# Designing a minibinder against an AbiEi antitoxin C-terminal domain-containing protein

Our target is an AbiEi antitoxin C-terminal domain-containing protein from Actinomycetes.

Target sequence: METATAAVATAYFGDRVPVLMHLTAARMHGAVPRALAVGIVAVPRQQKPMRLTDRAHGRVIFVKRDVTRLGAVLMATELGNVLATTREQTLLDLAKRPQLGDAQEQVDEAIRELLPRVDFELVTKLAGEQRARAALSKLRTLASTGRRGHVTA

Starting binder: MSKKEKREDYIFNFLIVIYASIQELKESKNLSKEEKKYYKEIIKKYKKKLKKYGVDFEKQYKLLKN

Co-folded model of the target and the binder:
Amino acid sequence: METATAAVATAYFGDRVPVLMHLTAARMHGAVPRALAVGIVAVPRQQKPMRLTDRAHGRVIFVKRDVTRLGAVLMATELGNVLATTREQTLLDLAKRPQLGDAQEQVDEAIRELLPRVDFELVTKLAGEQRARAALSKLRTLASTGRRGHVTA
Amino acid sequence: MSKKEKREDYIFNFLIVIYASIQELKESKNLSKEEKKYYKEIIKKYKKKLKKYGVDFEKQYKLLKN
Repeated sequence: METATAAVATAYFGDRVPVLMHLTAARMHGAVPRALAVGIVAVPRQQKPMRLTDRAHGRVIFVKRDVTRLGAVLMATELGNVLATTREQTLLDLAKRPQLGDAQEQVDEAIRELLPRVDFELVTKLAGEQRARAALSKLRTLASTGRRGHVTA
Repeated sequence: MSKKEKREDYIFNFLIVIYASIQELKESKNLSKEEKKYYKEIIKKYKKKLKKYGVDFEKQYKLLKN
């Protein structure tokens, strides 16, 4: 399902559509119970952060990514569709940059919430393709303490 | 998660997408005609959706330029 959904999103939007990621995507997947002051989005070019003057400490962080290799799904909302990273890609991103967005406690909680809901073989594959061995190692440690015996890894 | 909280999240997410799309149009030198048209359509469509929910993107965008 995720692979087919990502392929459809890629064909329709191309790999040029900004992709919501990290804590923002985690919130969309139901892994963050509290509202975020920061928005995090993957873009093909480096851009400086944007401050939101109507929101205390609100800002948008742009992360330069190869959007063609990013695990993404089209997510429907009542306002319309947006592209966001899959559960697997989101988990990997959280582990890779837990300080991004200055909300470490929410990142730790989101990792806990997502970990039992991912295909760990897919997480492993993404980590290899994106050279994220340290993040994968961290996730394996967390998985072994919390869900020993799962076959997905 | 209240209905109000979900709506505020969606509004914020759409603002992020619009802003990123505007920045791509302004700062990318290698966009094809099709890519430019796509970003312009996303911006227009999402602005219209936000206005339906009482959010004026142009007002929000002016505040961000400071």

Every structure and binding outcome here is a computational prediction rather than a measurement.

## The far end of helix 1

The E24Q/E27K substitution reduces predicted affinity for the target. Both positions lie in the binder's first helix, where E24 rests against target P44 and hydrogen-bonds to target Q47, while E27 grazes target R45. Trading two negative charges for a neutral and a positive group may be unwelcome near that arginine, but the mutant cannot be placed reliably. The starting design remains the current lead.

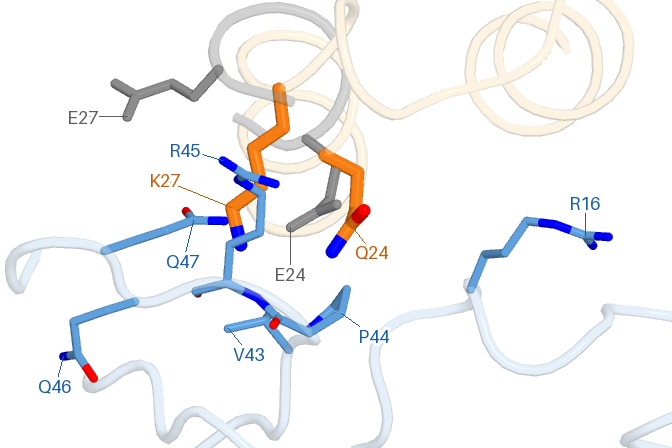
E24Q/E27K is overlaid on the earlier pose near target P44, R45 and Q47, with old side chains gray, new ones orange and target residues blue. Only one of the repeated predictions is pictured each time, with dashes for its possible hydrogen bonds; some don't hold up in repeat predictions, and the text doesn't count them.

Y19W/E24I is worth a look, because it impairs modelled binding. In the lead, binder Y19 lies against target M50. Tryptophan needs more room there, and isoleucine cannot make the side-chain hydrogen bond that E24 offers target Q47. Either could matter, and we have no dependable pose to tell them apart.

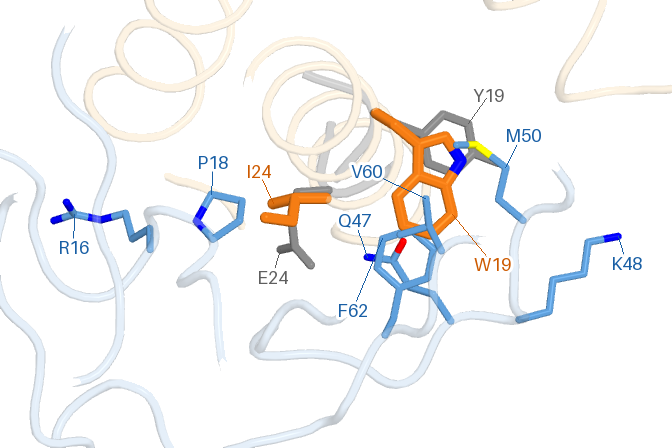
Y19W/E24I is overlaid on the earlier pose near target Q47, M50 and F62.

## The central face of helix 1

After Y10K/A20Q, predicted binding is reduced. Binder Y10 covers target T77, E78 and L79, and A20 sits against target P18 and F62. Lysine gives up the ring, while glutamine brings a longer, polar chain to a greasy spot. Crowding at position 20 is plausible, though the mutant's placement is uncertain.

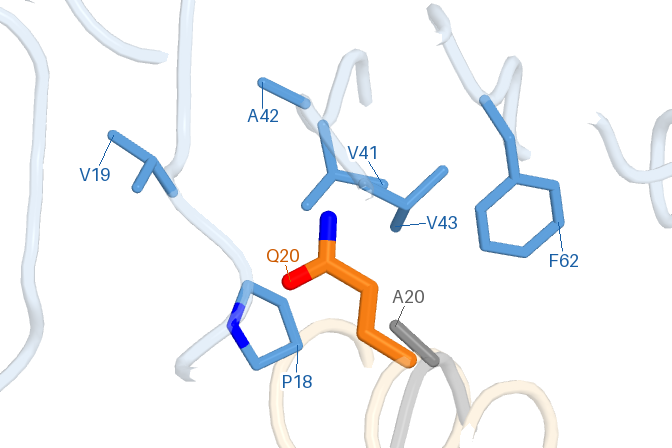
A20Q is overlaid on the earlier pose beside target P18, V41 and F62.

The F14L/S28W/E35N substitution lowers computed affinity. Binder F14 contacts target L79 and G80, S28 in the following loop brushes target R45, and E35 in helix 2 forms a salt bridge with target R16. We are shrinking a hydrophobic contact, enlarging a loop residue and removing a charge all at once. No trustworthy pose emerges, so we can't apportion the loss.

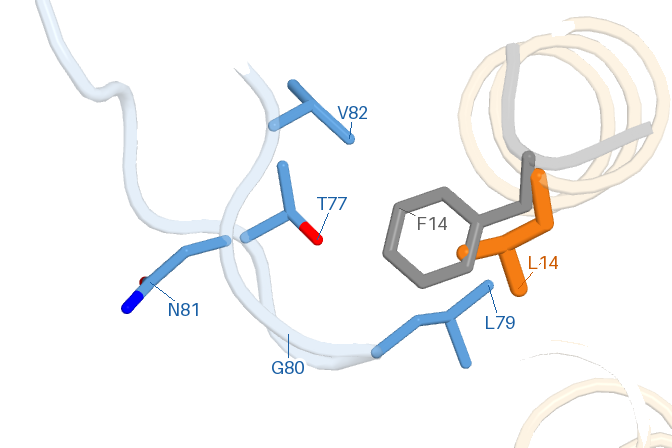
F14L is overlaid on the earlier pose beside target L79 and G80.

Now take N13F/E24Q, which greatly improves predicted binding. Binder N13 meets only target L20, whereas phenylalanine also reaches T24, R27 and M28 on a target helix, likely covering nonpolar surface that asparagine leaves open. Binder Q24 gives up the hydrogen bond to target Q47, bonds instead to the backbone of target R45, and lies along target V43 and P44.

Remember that E24Q loses ground when paired with E27K. That makes the ring a tempting explanation, but neither mutation is tested alone. We carry both forward as the current lead.

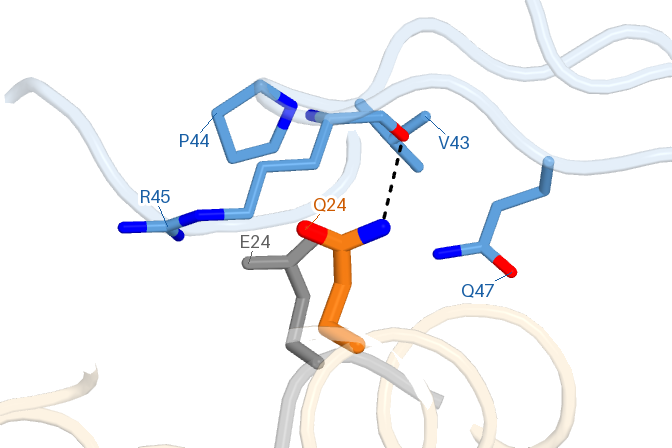
E24Q is shown with target V43, P44, R45 and Q47.

With A20K, modelled binding is sharply reduced. The lead's alanine nestles against target P18, V41 and F62, and the lysine mutant finds no convincing pose. Because this is a single mutation, we can assign the loss to position 20. Together with the earlier glutamine, it suggests too little room for a long, polar side chain.

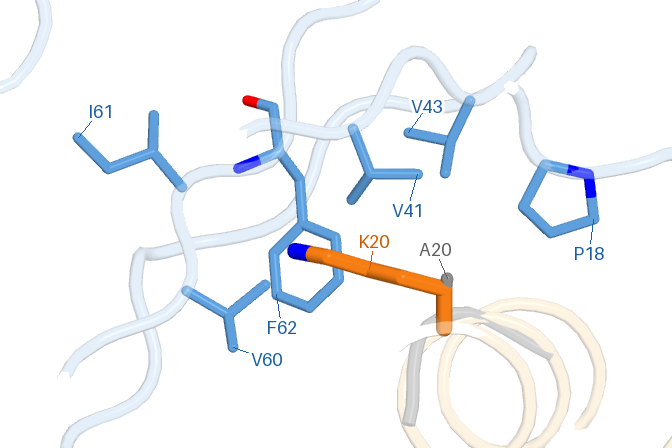
A20K is overlaid on the earlier pose among target P18, V41 and F62.

## Helix 2 and its neighbors on helix 1

The Y38R/Y39Q/I42V substitution is predicted to cut affinity substantially. In helix 2, binder Y38 leans on target V17, and Y39 lies against target R16 and hydrogen-bonds to its backbone. Binder I42 has no lasting contact with the target. Replacing both rings with flexible polar chains may strip support from this flank, although the model cannot settle on a complex.

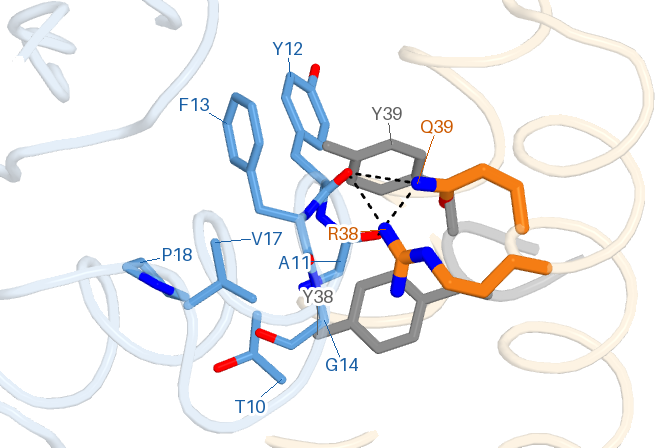
Y38R/Y39Q is shown near target F13, V17 and P18.

I16L deserves a look, because it strongly improves computed binding. Back on helix 1, leucine touches the same target residues as isoleucine: L20, G39, V41 and V60. Nearby, binder F14 picks up target V82. The contacts alone hardly explain so large a gain. Leucine branches farther from the backbone and favors helices more, so it may seat this helix better against the target's strands. This mutant becomes the current lead.

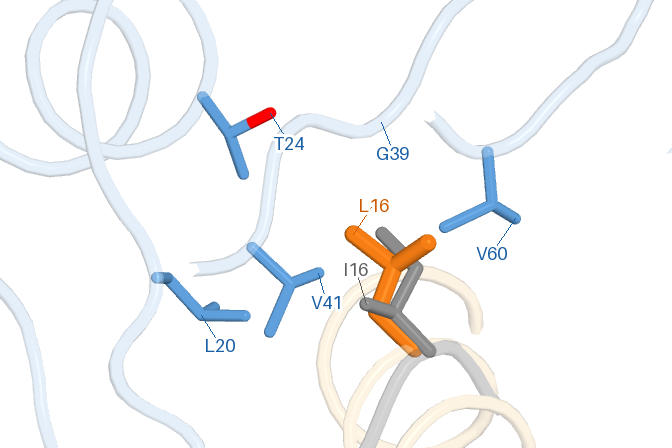
I16L is shown among target L20, G39, V41 and V60.

Predicted binding after I11A/L16M is much reduced. Binder I11 only skims target L79, while L16 occupies the hydrophobic patch we have just seen. Methionine is longer and more flexible and may fill it less well, and alanine could weaken the binder's own packing. With the pose unresolved, both remain guesses.

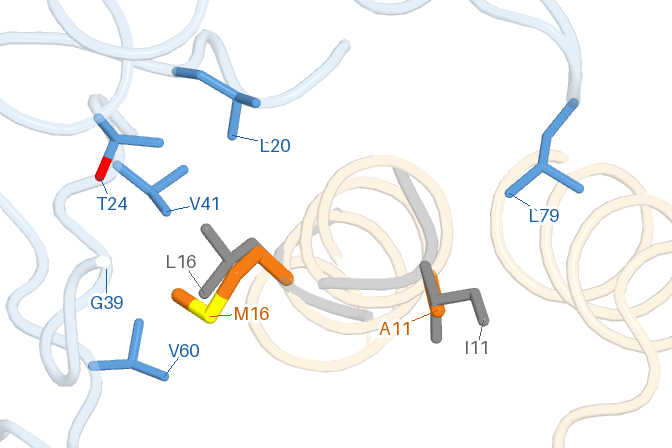
I11A/L16M is overlaid on the earlier pose near target L20, V41, V60 and L79.

## The loop and the flanks

The N30R/E35A substitution greatly reduces expected affinity. In the current lead, binder E35 forms its salt bridge with target R45, and N30 in the loop lightly touches that same arginine. The mutant removes the acid and adds a positive charge nearby. Repulsion is a reasonable inference, though we have no reliable structure to show it.

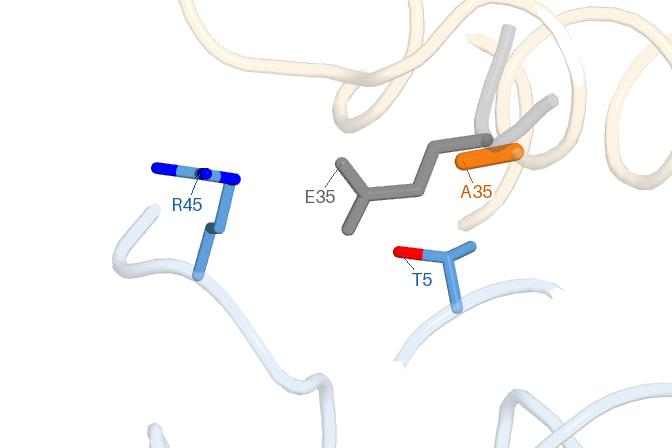
E35A is shown with target T5 and R45.

Consider S28G/K45P, which severely impairs modelled binding. Binder G28 grazes target R45 just as serine does, and proline loses the faint touch that binder K45 makes with target F13. Elsewhere, binder Q23 leaves target F62, but there are gains too, including a salt bridge from binder R7 to target E78. These contacts don't account for the drop. Proline may disrupt helix 2, and glycine may loosen the loop.

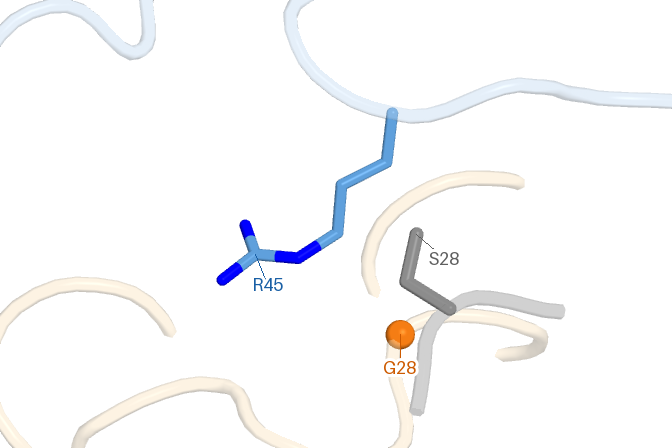
S28G is shown beside target R45.

After F12E/Y46T/L50N, computed binding falls steeply. Binder F12 lies across target V38, G39, L52 and R55, so glutamate puts a charge on a largely nonpolar patch. In helix 2, threonine is probably too short to keep Y46's hydrogen bond to the backbone of target N81, and L50, which brushes target L79, turns polar. No credible pose results, and any of these could contribute.

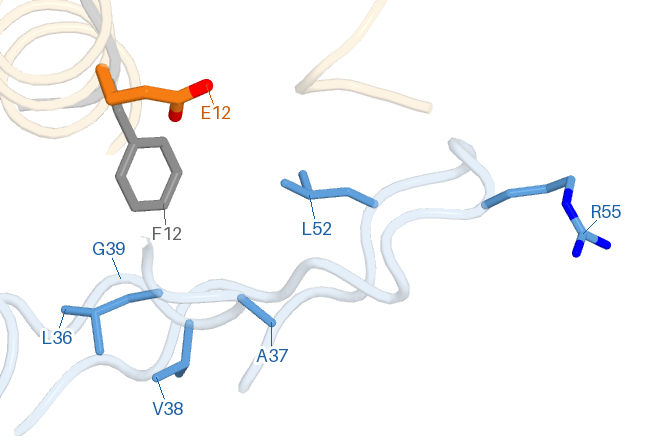
F12E is shown near target V38, G39, L52 and R55.

## The first turns of helix 1

The E8R/F14L/E34K substitution markedly lowers predicted affinity. Binder E8 just reaches target R55, E34 has no steady partner, and F14 rests on target L79, G80 and V82. Leucine may cover that stretch less well, and the charge reversals make the binder more positive against a target with several arginines at the site. The pose is uncertain, and although F14L again appears in a losing mutant, it has company both times.

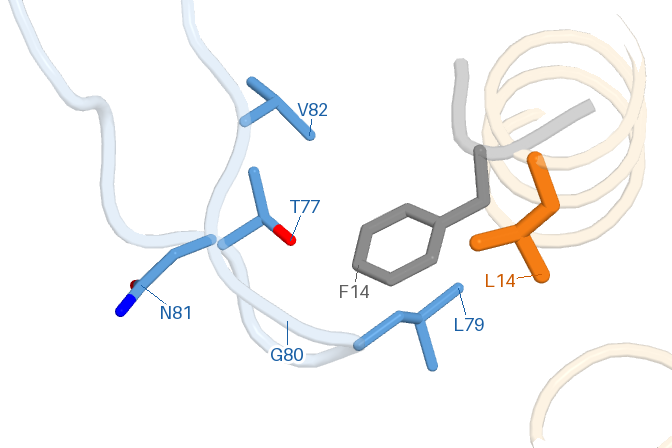
F14L is shown beside target L79, G80 and V82.

K6R is worth a look, because it leaves predicted binding essentially unmoved. Binder K6 makes no persistent contact, and arginine only brushes target E78, while binder Y53 loses its contact with that glutamate. Swapping one positive side chain for another at the edge seems to matter little, and the lead keeps its lysine.

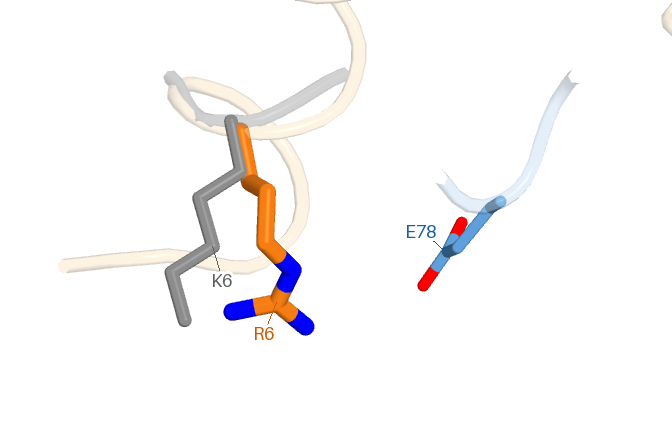
K6R is shown beside target E78.

With Y10L/L16W, modelled binding is greatly reduced. Leucine replaces the ring lying over target T77, E78 and L79, and tryptophan enters the patch formed by target L20, G39, V41 and V60. Since even the isoleucine-to-leucine swap matters there, I suspect tryptophan is too bulky. But the mutant has no dependable pose, and position 10 changes as well.

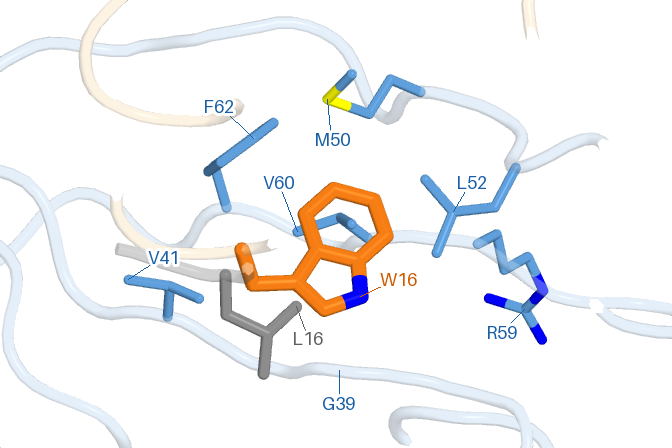
L16W is overlaid on the earlier pose near target G39, V41 and V60.

The Y10E/E27N/L64A substitution enhances predicted affinity. Binder E10 keeps the contact with target T77, lets go of target L79 and hydrogen-bonds to the backbone of target E78, despite the like charge nearby. Binder N27 turns a glancing contact with target Q47 into a hydrogen bond. Near the binder's C-terminus, A64 touches the target only lightly, as leucine does, while neighboring L63 gains a backbone-to-backbone hydrogen bond with target T53.

Binder Y19 also reaches target V60. The added hydrogen bonds may drive the gain, but we can't credit any one mutation. All three go into the current lead.

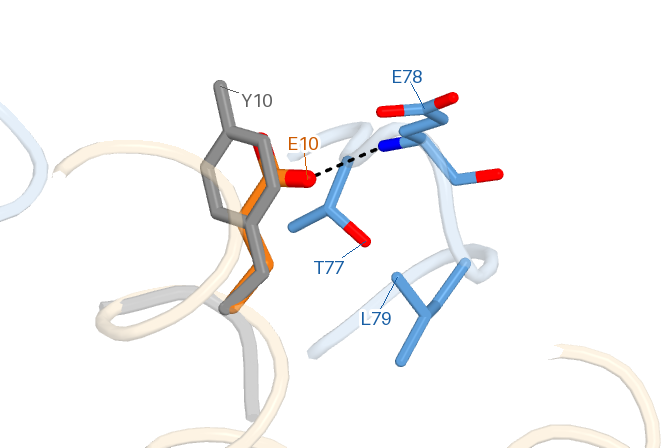
Y10E is shown with target T77, E78 and L79.

Now look at F13L/A20S/L31F, which impairs computed binding. At binder position 13, leucine keeps target L20 and M28 but loses target T24. Serine at 20 and phenylalanine at 31 retain their predecessors' partners, though serine brings a hydroxyl into a nonpolar spot. Binder D9 loses its packing against target R27, and S28 loses its contacts with target R45 and Q47. A smaller side chain at 13 may be part of the cost, but it isn't isolated.

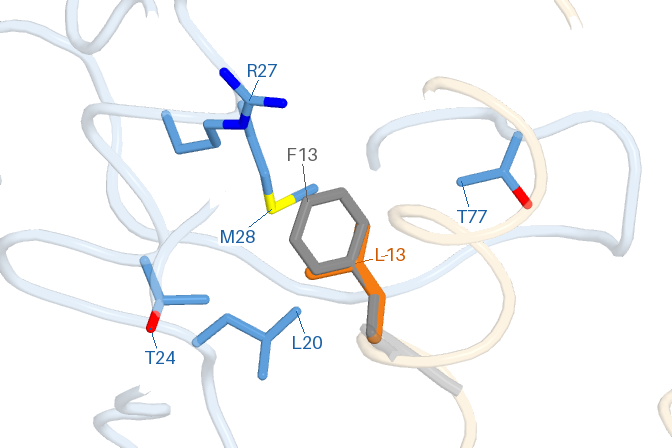
F13L is shown near target L20, T24, R27 and M28.

Predicted binding after E10D is about the same. Aspartate preserves the contact with target T77 and the hydrogen bond to the backbone of target E78, and it still sits near that residue's negative charge. Binder Y53 shifts its hydrogen bond from the backbone of target E78 to the side chain, and binder L50 meets target L79. Either acid appears to serve, and the lead keeps glutamate.

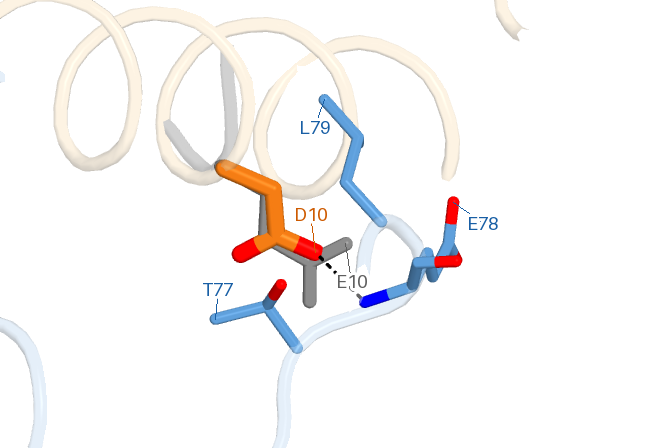
E10D is shown with target T77, E78 and L79.

## The whole interface

The best design overall carries Y10E/N13F/I16L/E24Q/E27N/L64A. It is predicted to bind far better than the starting design, with a confidently modelled interface.

Final binder: MSKKEKREDEIFFFLLVIYASIQQLKNSKNLSKEEKKYYKEIIKKYKKKLKKYGVDFEKQYKLAKN

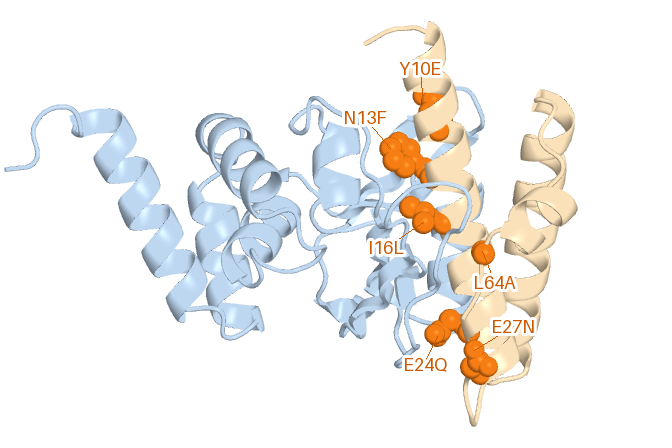
The final complex is shown with the target pale blue, the binder pale orange and the side chains that differ from the start as orange spheres.

So what does this target want? The predictions favor a hydrophobic face on binder helix 1. The clearest evidence is for leucine at 16, against target L20, G39, V41 and V60, and for alanine over lysine at 20, against target P18, V41 and F62. Phenylalanines at 12, 13 and 14 and tyrosine at 19 complete that face, though they are only ever changed in combination.

Around it, the predictions favor polar partners. Binder Q24 and N27 hydrogen-bond to the target's R45–Q47 loop, binder D9 and E35 pair with target R27 and R45, and either acid at binder position 10 can bond to the backbone of target E78. Tyrosines in helix 2 line the flank, with Y38, Y46 and Y53 bonding to the target backbone.

The predictions argue against a long, polar side chain at binder position 20. More tentatively, since these come from combined mutations, they also argue against methionine or tryptophan at 16, replacing the rings at 12, 13, 14, 38 and 39, adding positive charge near target R45, and putting proline into helix 2.